The target is a MerR family transcriptional regulator from Actinomycetes.

Target sequence: MTVHQLAVRRRPTAEGRRRLTRDEFSRRSGVHPELLRRFVALGLVQTVPEPGGEPRFPPGQLAAIARIERLRRGLGLNYAAIGLVCELLDRIQELEGRLRERSS

Starting minibinder: MTIAERIDAFFDEAQRLTKRALPEVAPEAFRRAREAFRRIAAAIGITDPERAELEFPRFMYGFVVTNGDPDRYLPVYERARA

Predicted starting complex, target first:
């Protein structure tokens, strides 16, 4: 995890699911393409490079959209602040897991 | 690295990441938060670096959601720690 990354928690892909185009992801998430571009720029949604083409969206990132909207509604924060909250929560979960494993 | 050095490094990182997210929070609010957390860490006698590392993001969560207001983020942190 990079120092500057405001991203959803990394998840290993259990299978080789198709990566979505921007338009497919926009339709499935209900997020307008302009706002989606902002989400990518803020690190709220992760994309994967596509050689010779536009970045693609792993389908698991649809959960990131749902999380962003839940936090925005619950906390009343702007999207950049929501990104920081997500990073902090992911870090807390990671560290709690390490401490539980150490104590077992 | 000492616990004090870990605290400084974490707050330096958090401040860089929050600069645009919390534009109304002055740099002094970050300084006050850093000092408050140092005192908390000393008071509870944290000798375990991994425990100390967990307490940092718990503290910062409260700071972020309250826009750096110490009357509000300290109670949030205490609830999260319990």
């Amino acid at each position: 995890m990079t120092v500057h990354q405001l991203a959803v928690r990394r998840r290993p892909t259990a299978e080789g699911r198709r990566r979505l185009t921007r338009d497919e992801f926009s339709r499935r998430s209900g997020v307008h393409p302009e706002l989606l571009r902002r989400f990518v720029a803020l690190g709220l949604v992760q994309t994967v490079p596509e050689p010779g083409g536009e970045p693609r969206f792993p389908p698991g990132q649809l959960a990131a959209i749902a999380r962003i909207e839940r936090l925005r509604r619950g906390l009343g924060l702007n999207y950049a602040a929501i990104g920081l909250v997500c990073e902090l929560l992911d870090r807390i979960q990671e560290l709690e897991g390490r401490l539980r494993e150490r104590s077992s | 690295m000492t616990i004090a050095e870990r605290i400084d490094a974490f707050f330096d990182e958090a401040q860089r990441l929050t600069k645009r997210a919390l534009p109304e929070v002055a740099p002094e609010a970050f300084r006050r938060a850093r000092e408050a957390f140092r005192r908390i860490a000393a008071a509870i006698g944290i000798t375990d670096p991994e425990r100390a590392e967990l307490e940092f993001p718990r503290f910062m969560y409260g700071f972020v959601v309250t826009n750096g207001d110490p009357d509000r983020y300290l109670p949030v942190y205490e609830r999260a720690r319990a």

All structures and binding changes here are computer predictions, not laboratory measurements.

In the starting binder, our first template, Glu53 pairs with target Arg91 and touches Leu95, Arg58 pairs with target Glu96 and touches Ile92, and Leu17 has no steady partner. Is p.Leu17Asp + p.Glu53Ser + p.Arg58Met predicted to bind more tightly?

Result: No, far less tightly. The mutant cannot be placed reliably on the target. Losing two salt bridges may contribute, but no swap is isolated.

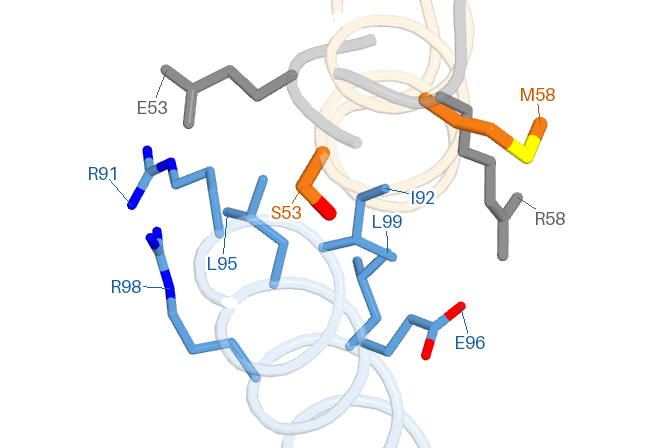
The p.Glu53Ser + p.Arg58Met swaps overlaid on the template's pose near target Arg91 and Glu96, with old side chains gray, new ones orange and target residues blue. Throughout, dashed lines are the polar contacts of just the one model drawn; some don't hold up in repeat predictions, and the text doesn't count them.

Binder Ala21 nestles against target Ala80 and Ala81, its backbone hydrogen-bonded to Asn78, while binder Pro27 makes no lasting contact. What is p.Ala21Asp + p.Pro27Glu expected to do to binding?

Result: Likely diminish it greatly. No dependable complex emerges, perhaps because aspartate brings charge and bulk to a snug, nonpolar spot.

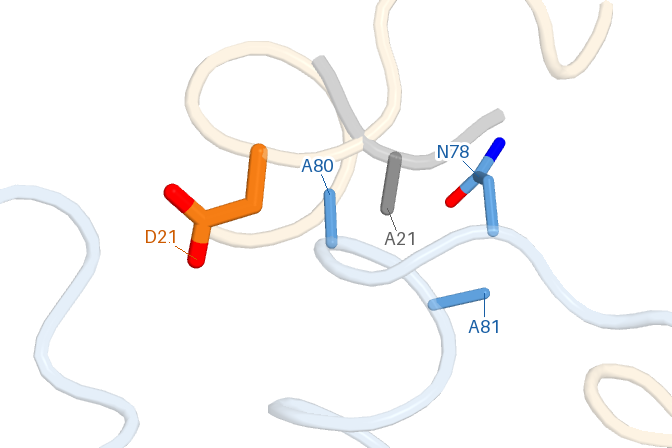
The p.Ala21Asp swap beside target Asn78, Ala80 and Ala81.

Binder Asp48 and Glu50 both form salt bridges with target Arg102. Does p.Asp48Lys + p.Glu50Ala cost us anything?

Result: Yes, predicted binding drops, and the pose becomes uncertain. Removing both acids and adding a positive charge probably suits the arginine poorly.

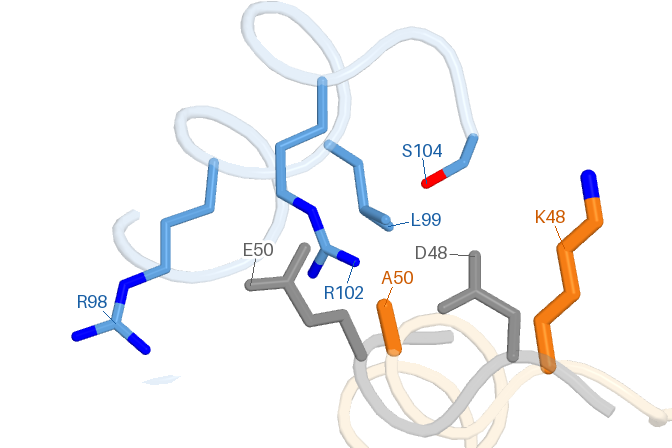
The p.Asp48Lys + p.Glu50Ala swaps near target Arg98 and Arg102.

Binder Arg16 and Leu17 lack steady target contacts, and Arg51 only grazes target Leu99. Does p.Arg16Ile + p.Leu17Ser + p.Arg51Val hurt or help?

Result: It hurts predicted binding badly, leaving no reliable pose. The old contacts do not explain so large a loss.

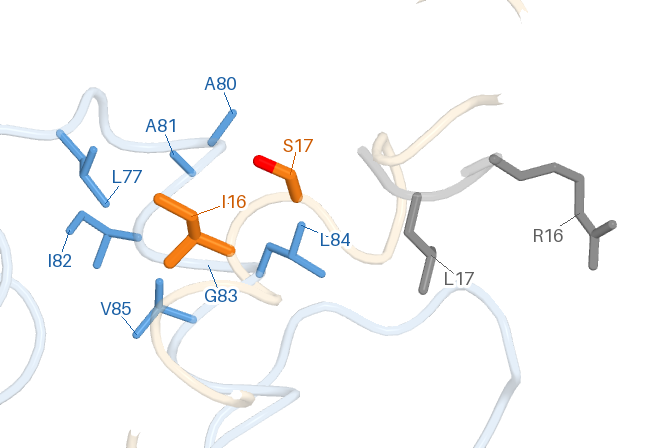
The p.Arg16Ile + p.Leu17Ser swaps overlaid on the template's pose near target Ala80 and Leu84.

Binder Val65 rests on target Leu75, Arg58 meets target Ile92 and Glu96, and Leu17 is unpartnered. How does p.Leu17Ala + p.Arg58Lys + p.Val65Lys stack up against the template?

Result: Far behind in predicted binding, with no trustworthy placement. A charged lysine facing nonpolar Leu75 is one plausible cause among the three swaps.

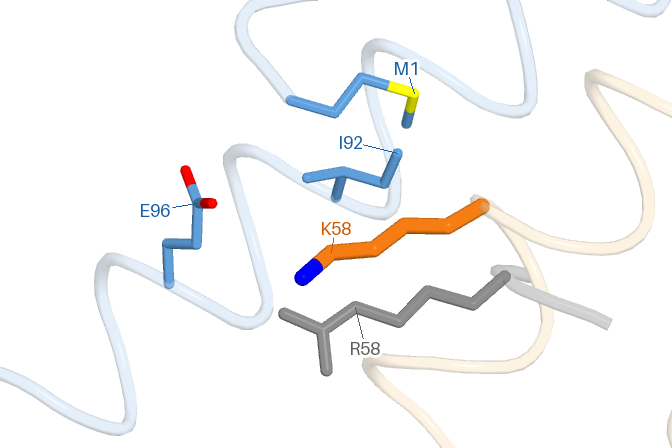
The p.Arg58Lys swap near target Ile92 and Glu96.

Binder Asp48 reaches from a loop to pair with target Arg102. How does p.Asp48Glu bind compared with the template?

Result: About equally, as modelled, so the template stays. Glu48 holds no steady contact, and binder Glu53 leaves target Leu95, suggesting that this loop's salt bridge is dispensable.

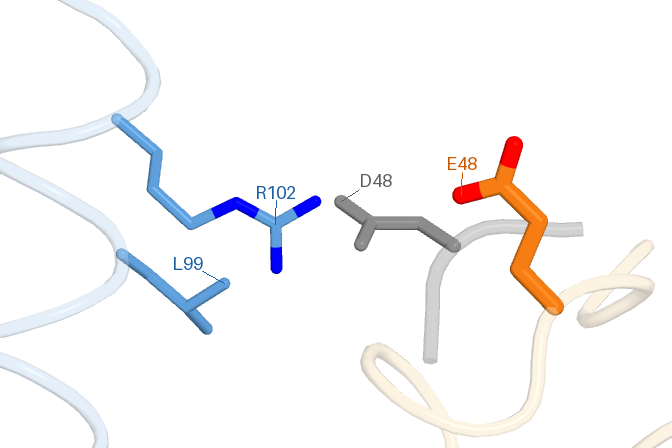
The p.Asp48Glu swap near target Leu99 and Arg102.

Leu17, on the binder's first helix, has no consistent target contact. Is p.Leu17Lys predicted to bind more tightly than the template?

Result: Yes, more tightly, and this mutant becomes the template. Lys17 forms a salt bridge with target Glu87. Its long, positively charged side chain apparently recruits an acid that leucine cannot use.

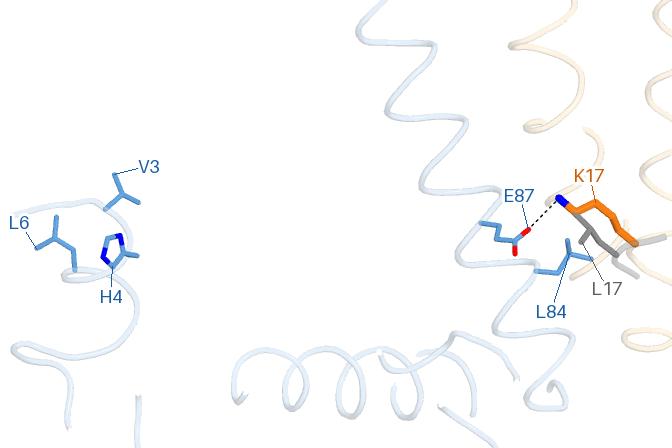
The p.Leu17Lys swap near target Leu84 and Glu87.

On the binder's third helix, Pro57 lies against target Arg91 and Ile92, and Met60 against target Leu88. What is p.Pro57Leu + p.Met60Leu expected to do to binding?

Result: Likely enhance it, and both swaps join the template. The leucines keep the same partners, although binder Ala21 loses target Ala80 and binder Arg58 loses target Ile92. Proline cannot donate a backbone hydrogen bond, so replacing it may steady the helix, but the two swaps are not separated here.

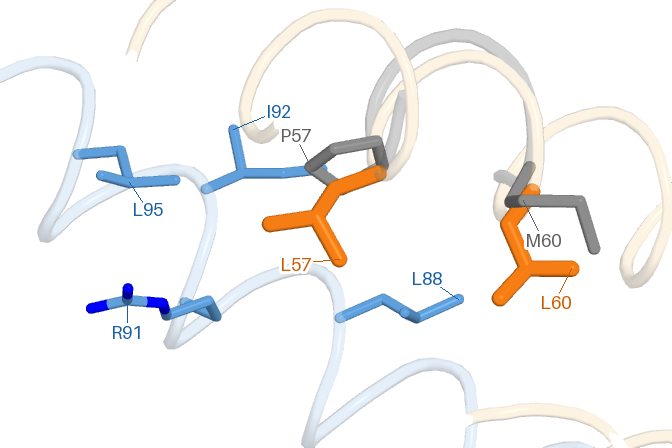
The p.Pro57Leu + p.Met60Leu swaps beside target Leu88, Arg91 and Ile92.

Pro27, on the binder's second helix, has no regular target partner. Does p.Pro27Asp cost us anything?

Result: No cost; predicted binding holds, and the template is unchanged. Asp27 is equally unengaged. Binder Thr18 and Ala21 pick up target Leu84 and Ala80 respectively, without evident benefit.

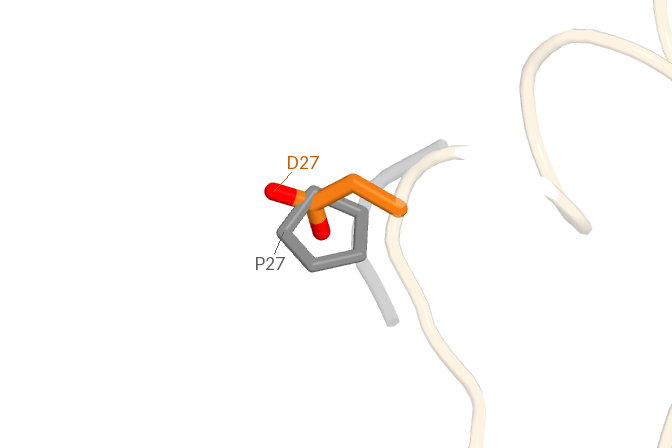
The p.Pro27Asp swap, with no target residue close enough to draw.

Binder Leu60 touches target Leu88, while the binder's loop residue Asn67 and fourth-helix Ala80 lack steady contacts. Does p.Leu60Met + p.Asn67Glu + p.Ala80Met hurt or help?

Result: It helps predicted binding, and all three swaps enter the template. Met60 keeps target Leu88, Glu67 leans on target Leu77, and Met80 brushes target Leu89 and Ile92. Binder Thr18, Ala21 and Leu22 gain packing on target Leu84, Ala80 and Ala81 respectively. Broader coverage of this nonpolar surface may explain the gain, though no single swap can claim it.

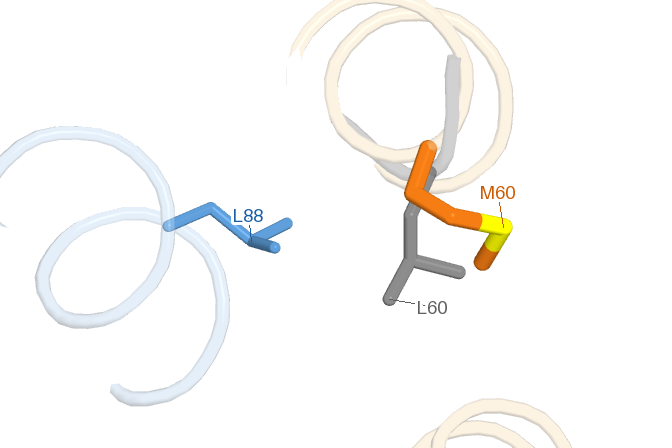
The p.Leu60Met swap beside target Leu88.

Binder Val65, late in the third helix, sits against target Leu75. How does p.Val65Phe stack up against the template?

Result: Far behind in computed binding, without a convincing pose. Phenylalanine is still nonpolar, so its ring is probably too large here. The earlier lysine mutant also fits a preference for something compact.

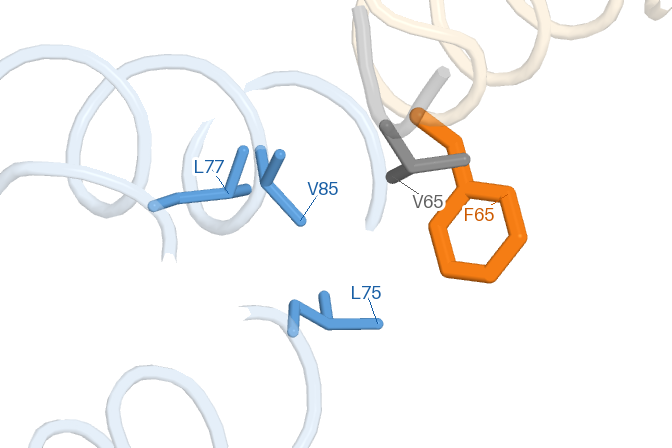
The p.Val65Phe swap near target Leu75, Leu77 and Val85.

Binder Pro27 still has no target partner in the updated template. How does p.Pro27Asp bind in this setting?

Result: It is predicted to bind much as the template does, and is not kept. Asp27 again finds no partner, presumably because it lies outside the interface.

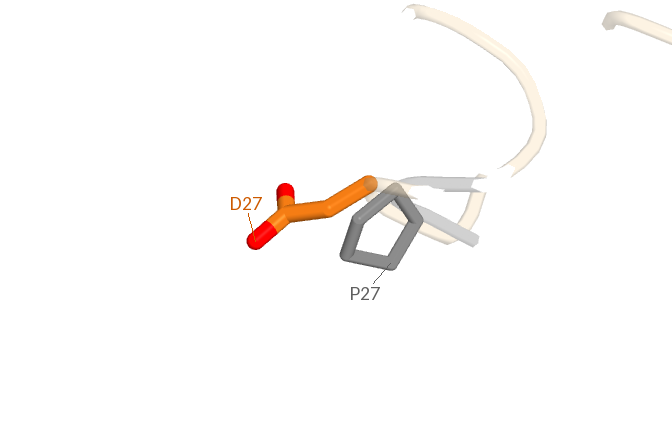
The p.Pro27Asp swap, with no target residue within drawing range.

Binder Arg58 forms a salt bridge with target Glu96. Is p.Arg58Asn predicted to bind more tightly than the template?

Result: No, about as tightly, so Arg58 stays. Asn58 gives up the bridge and only skims target Ile92, implying that this charge pair adds little.

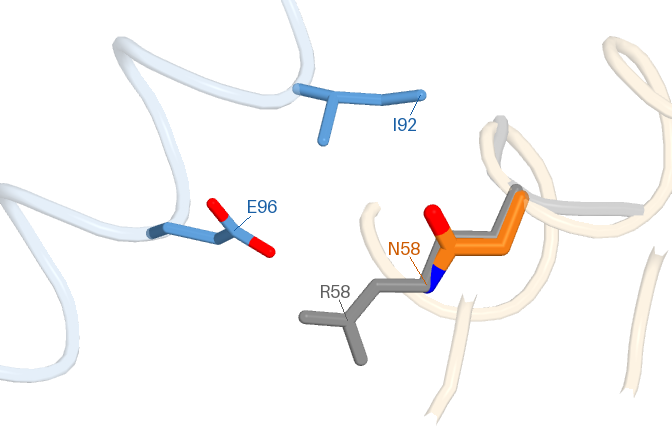
The p.Arg58Asn swap near target Ile92 and Glu96.

Binder Lys17 touches target Leu84 and pairs with Glu87, while binder Leu57 rests on target Arg91 and Ile92. What is p.Lys17Asn + p.Leu57Arg expected to do to binding?

Result: Likely nothing, and the template stands. Asn17 loses the bridge and merely grazes Leu84. Arg57 adds target Leu88 to its partners but brings its positive charge near Arg91. Binder Ala21 and Arg58 gain target Leu84 and Ile92 respectively, so gains and losses may cancel.

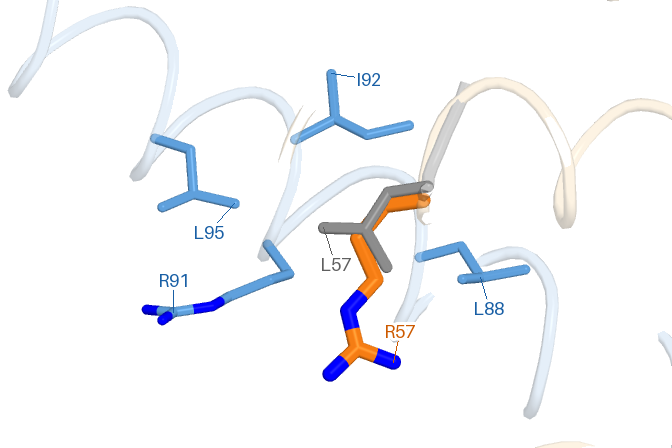
The p.Leu57Arg swap among target Leu88, Arg91 and Ile92.

Binder Ala21 hydrogen-bonds to target Asn78 and fits against Ala80 and Ala81, whereas binder Arg6 and Ala43 have no steady contacts. Does p.Arg6Leu + p.Ala21Gln + p.Ala43Glu cost us anything?

Result: Yes, some predicted binding is lost. Gln21 lacks the hydrogen bond and only brushes target Ala80 and Leu84. Binder Leu6 and Glu43 remain unengaged, making glutamine's bulk the likeliest cause.

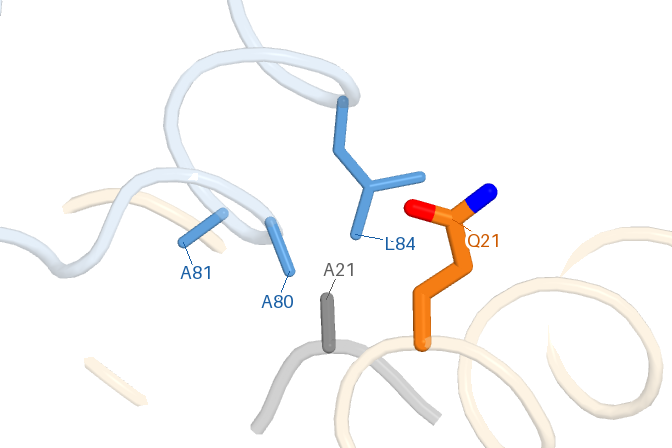
The p.Ala21Gln swap near target Ala80, Ala81 and Leu84.

Binder Leu22 touches target Ala81, and binder Leu57 meets target Arg91 and Ile92. Binder Glu50 lies on target Leu95 and bridges to Arg98 and Arg102. Does p.Leu22Val + p.Glu50Arg + p.Leu57His hurt or help?

Result: It hurts modelled binding. Val22 and His57 keep their partners, the histidine adding target Leu95, but Arg50 loses both bridges and settles on target Leu99. Binder Ala21 trades target Ala81 for Leu84, and binder Arg58 regains target Ile92. Charge reversal beside two arginines is a plausible, unproven explanation.

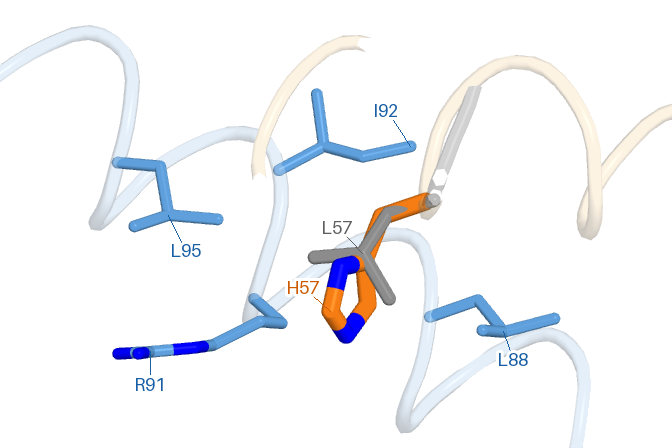
The p.Leu57His swap near target Arg91, Ile92 and Leu95.

Binder Ala21 engages target Asn78, Ala80 and Ala81, while Val76 on the binder's fourth helix has no lasting contact. How does p.Ala21Asp + p.Val76Ala bind compared with the template?

Result: It is predicted to bind far more weakly. Asp21 loses the hydrogen bond and scarcely reaches target Leu42 and Ala80, and binder Ala76 stays unengaged. Binder Thr18 loses target Leu84, though binder Met80 closes on target Ile92. Every mutant that enlarges Ala21 falls behind, suggesting tight space, although each carries other swaps.

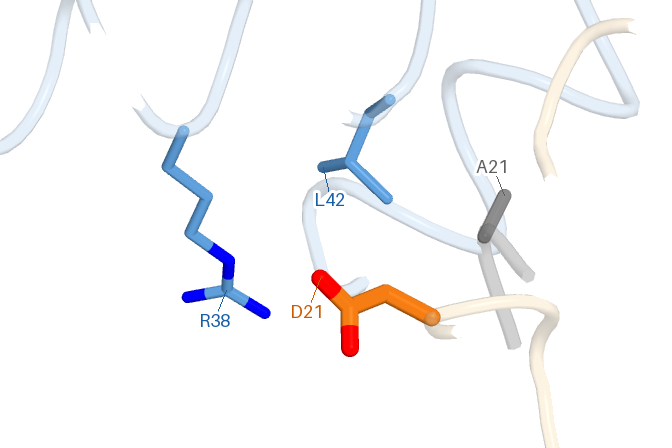
The p.Ala21Asp swap near target Arg38 and Leu42, with the template overlaid on the mutant's pose.

The best design overall carries p.Leu17Lys + p.Pro57Leu + p.Asn67Glu + p.Ala80Met, with position 60 back at methionine. Its interface is confidently modelled, and its predicted binding is far better than the starting binder's.

Final sequence: MTIAERIDAFFDEAQRKTKRALPEVAPEAFRRAREAFRRIAAAIGITDPERAELEFLRFMYGFVVTEGDPDRYLPVYERMRA

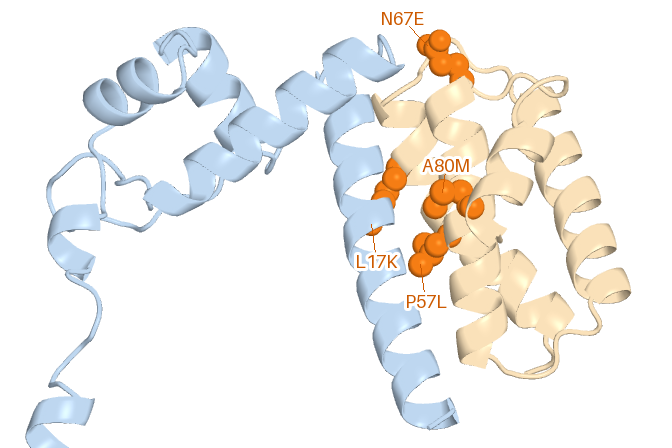
The final complex, with the target pale blue, the binder pale orange and side chains that differ from the start as orange spheres.

The predictions favor a binder that covers the target's nonpolar surface from Leu75 to Leu99. The binder's third helix supplies Leu54, Leu57, Met60, Tyr61, Val64 and a compact Val65, with support from Thr18, Leu22 and Glu67 elsewhere. Position 21 appears to need a small side chain, letting its backbone reach target Asn78.

Around that core, they favor complementary charges: lysine at binder position 17 for target Glu87, an acid at 50 for target Arg98 and Arg102, and possibly another at 53 for target Arg91. The bridges from binder positions 48 and 58 seem individually expendable, and position 27 tolerates aspartate. They argue against an aromatic ring at 65 and, less certainly because those swaps come in groups, against lysine at 65, bulk or charge at 21, positive charge at 50 and proline at 57.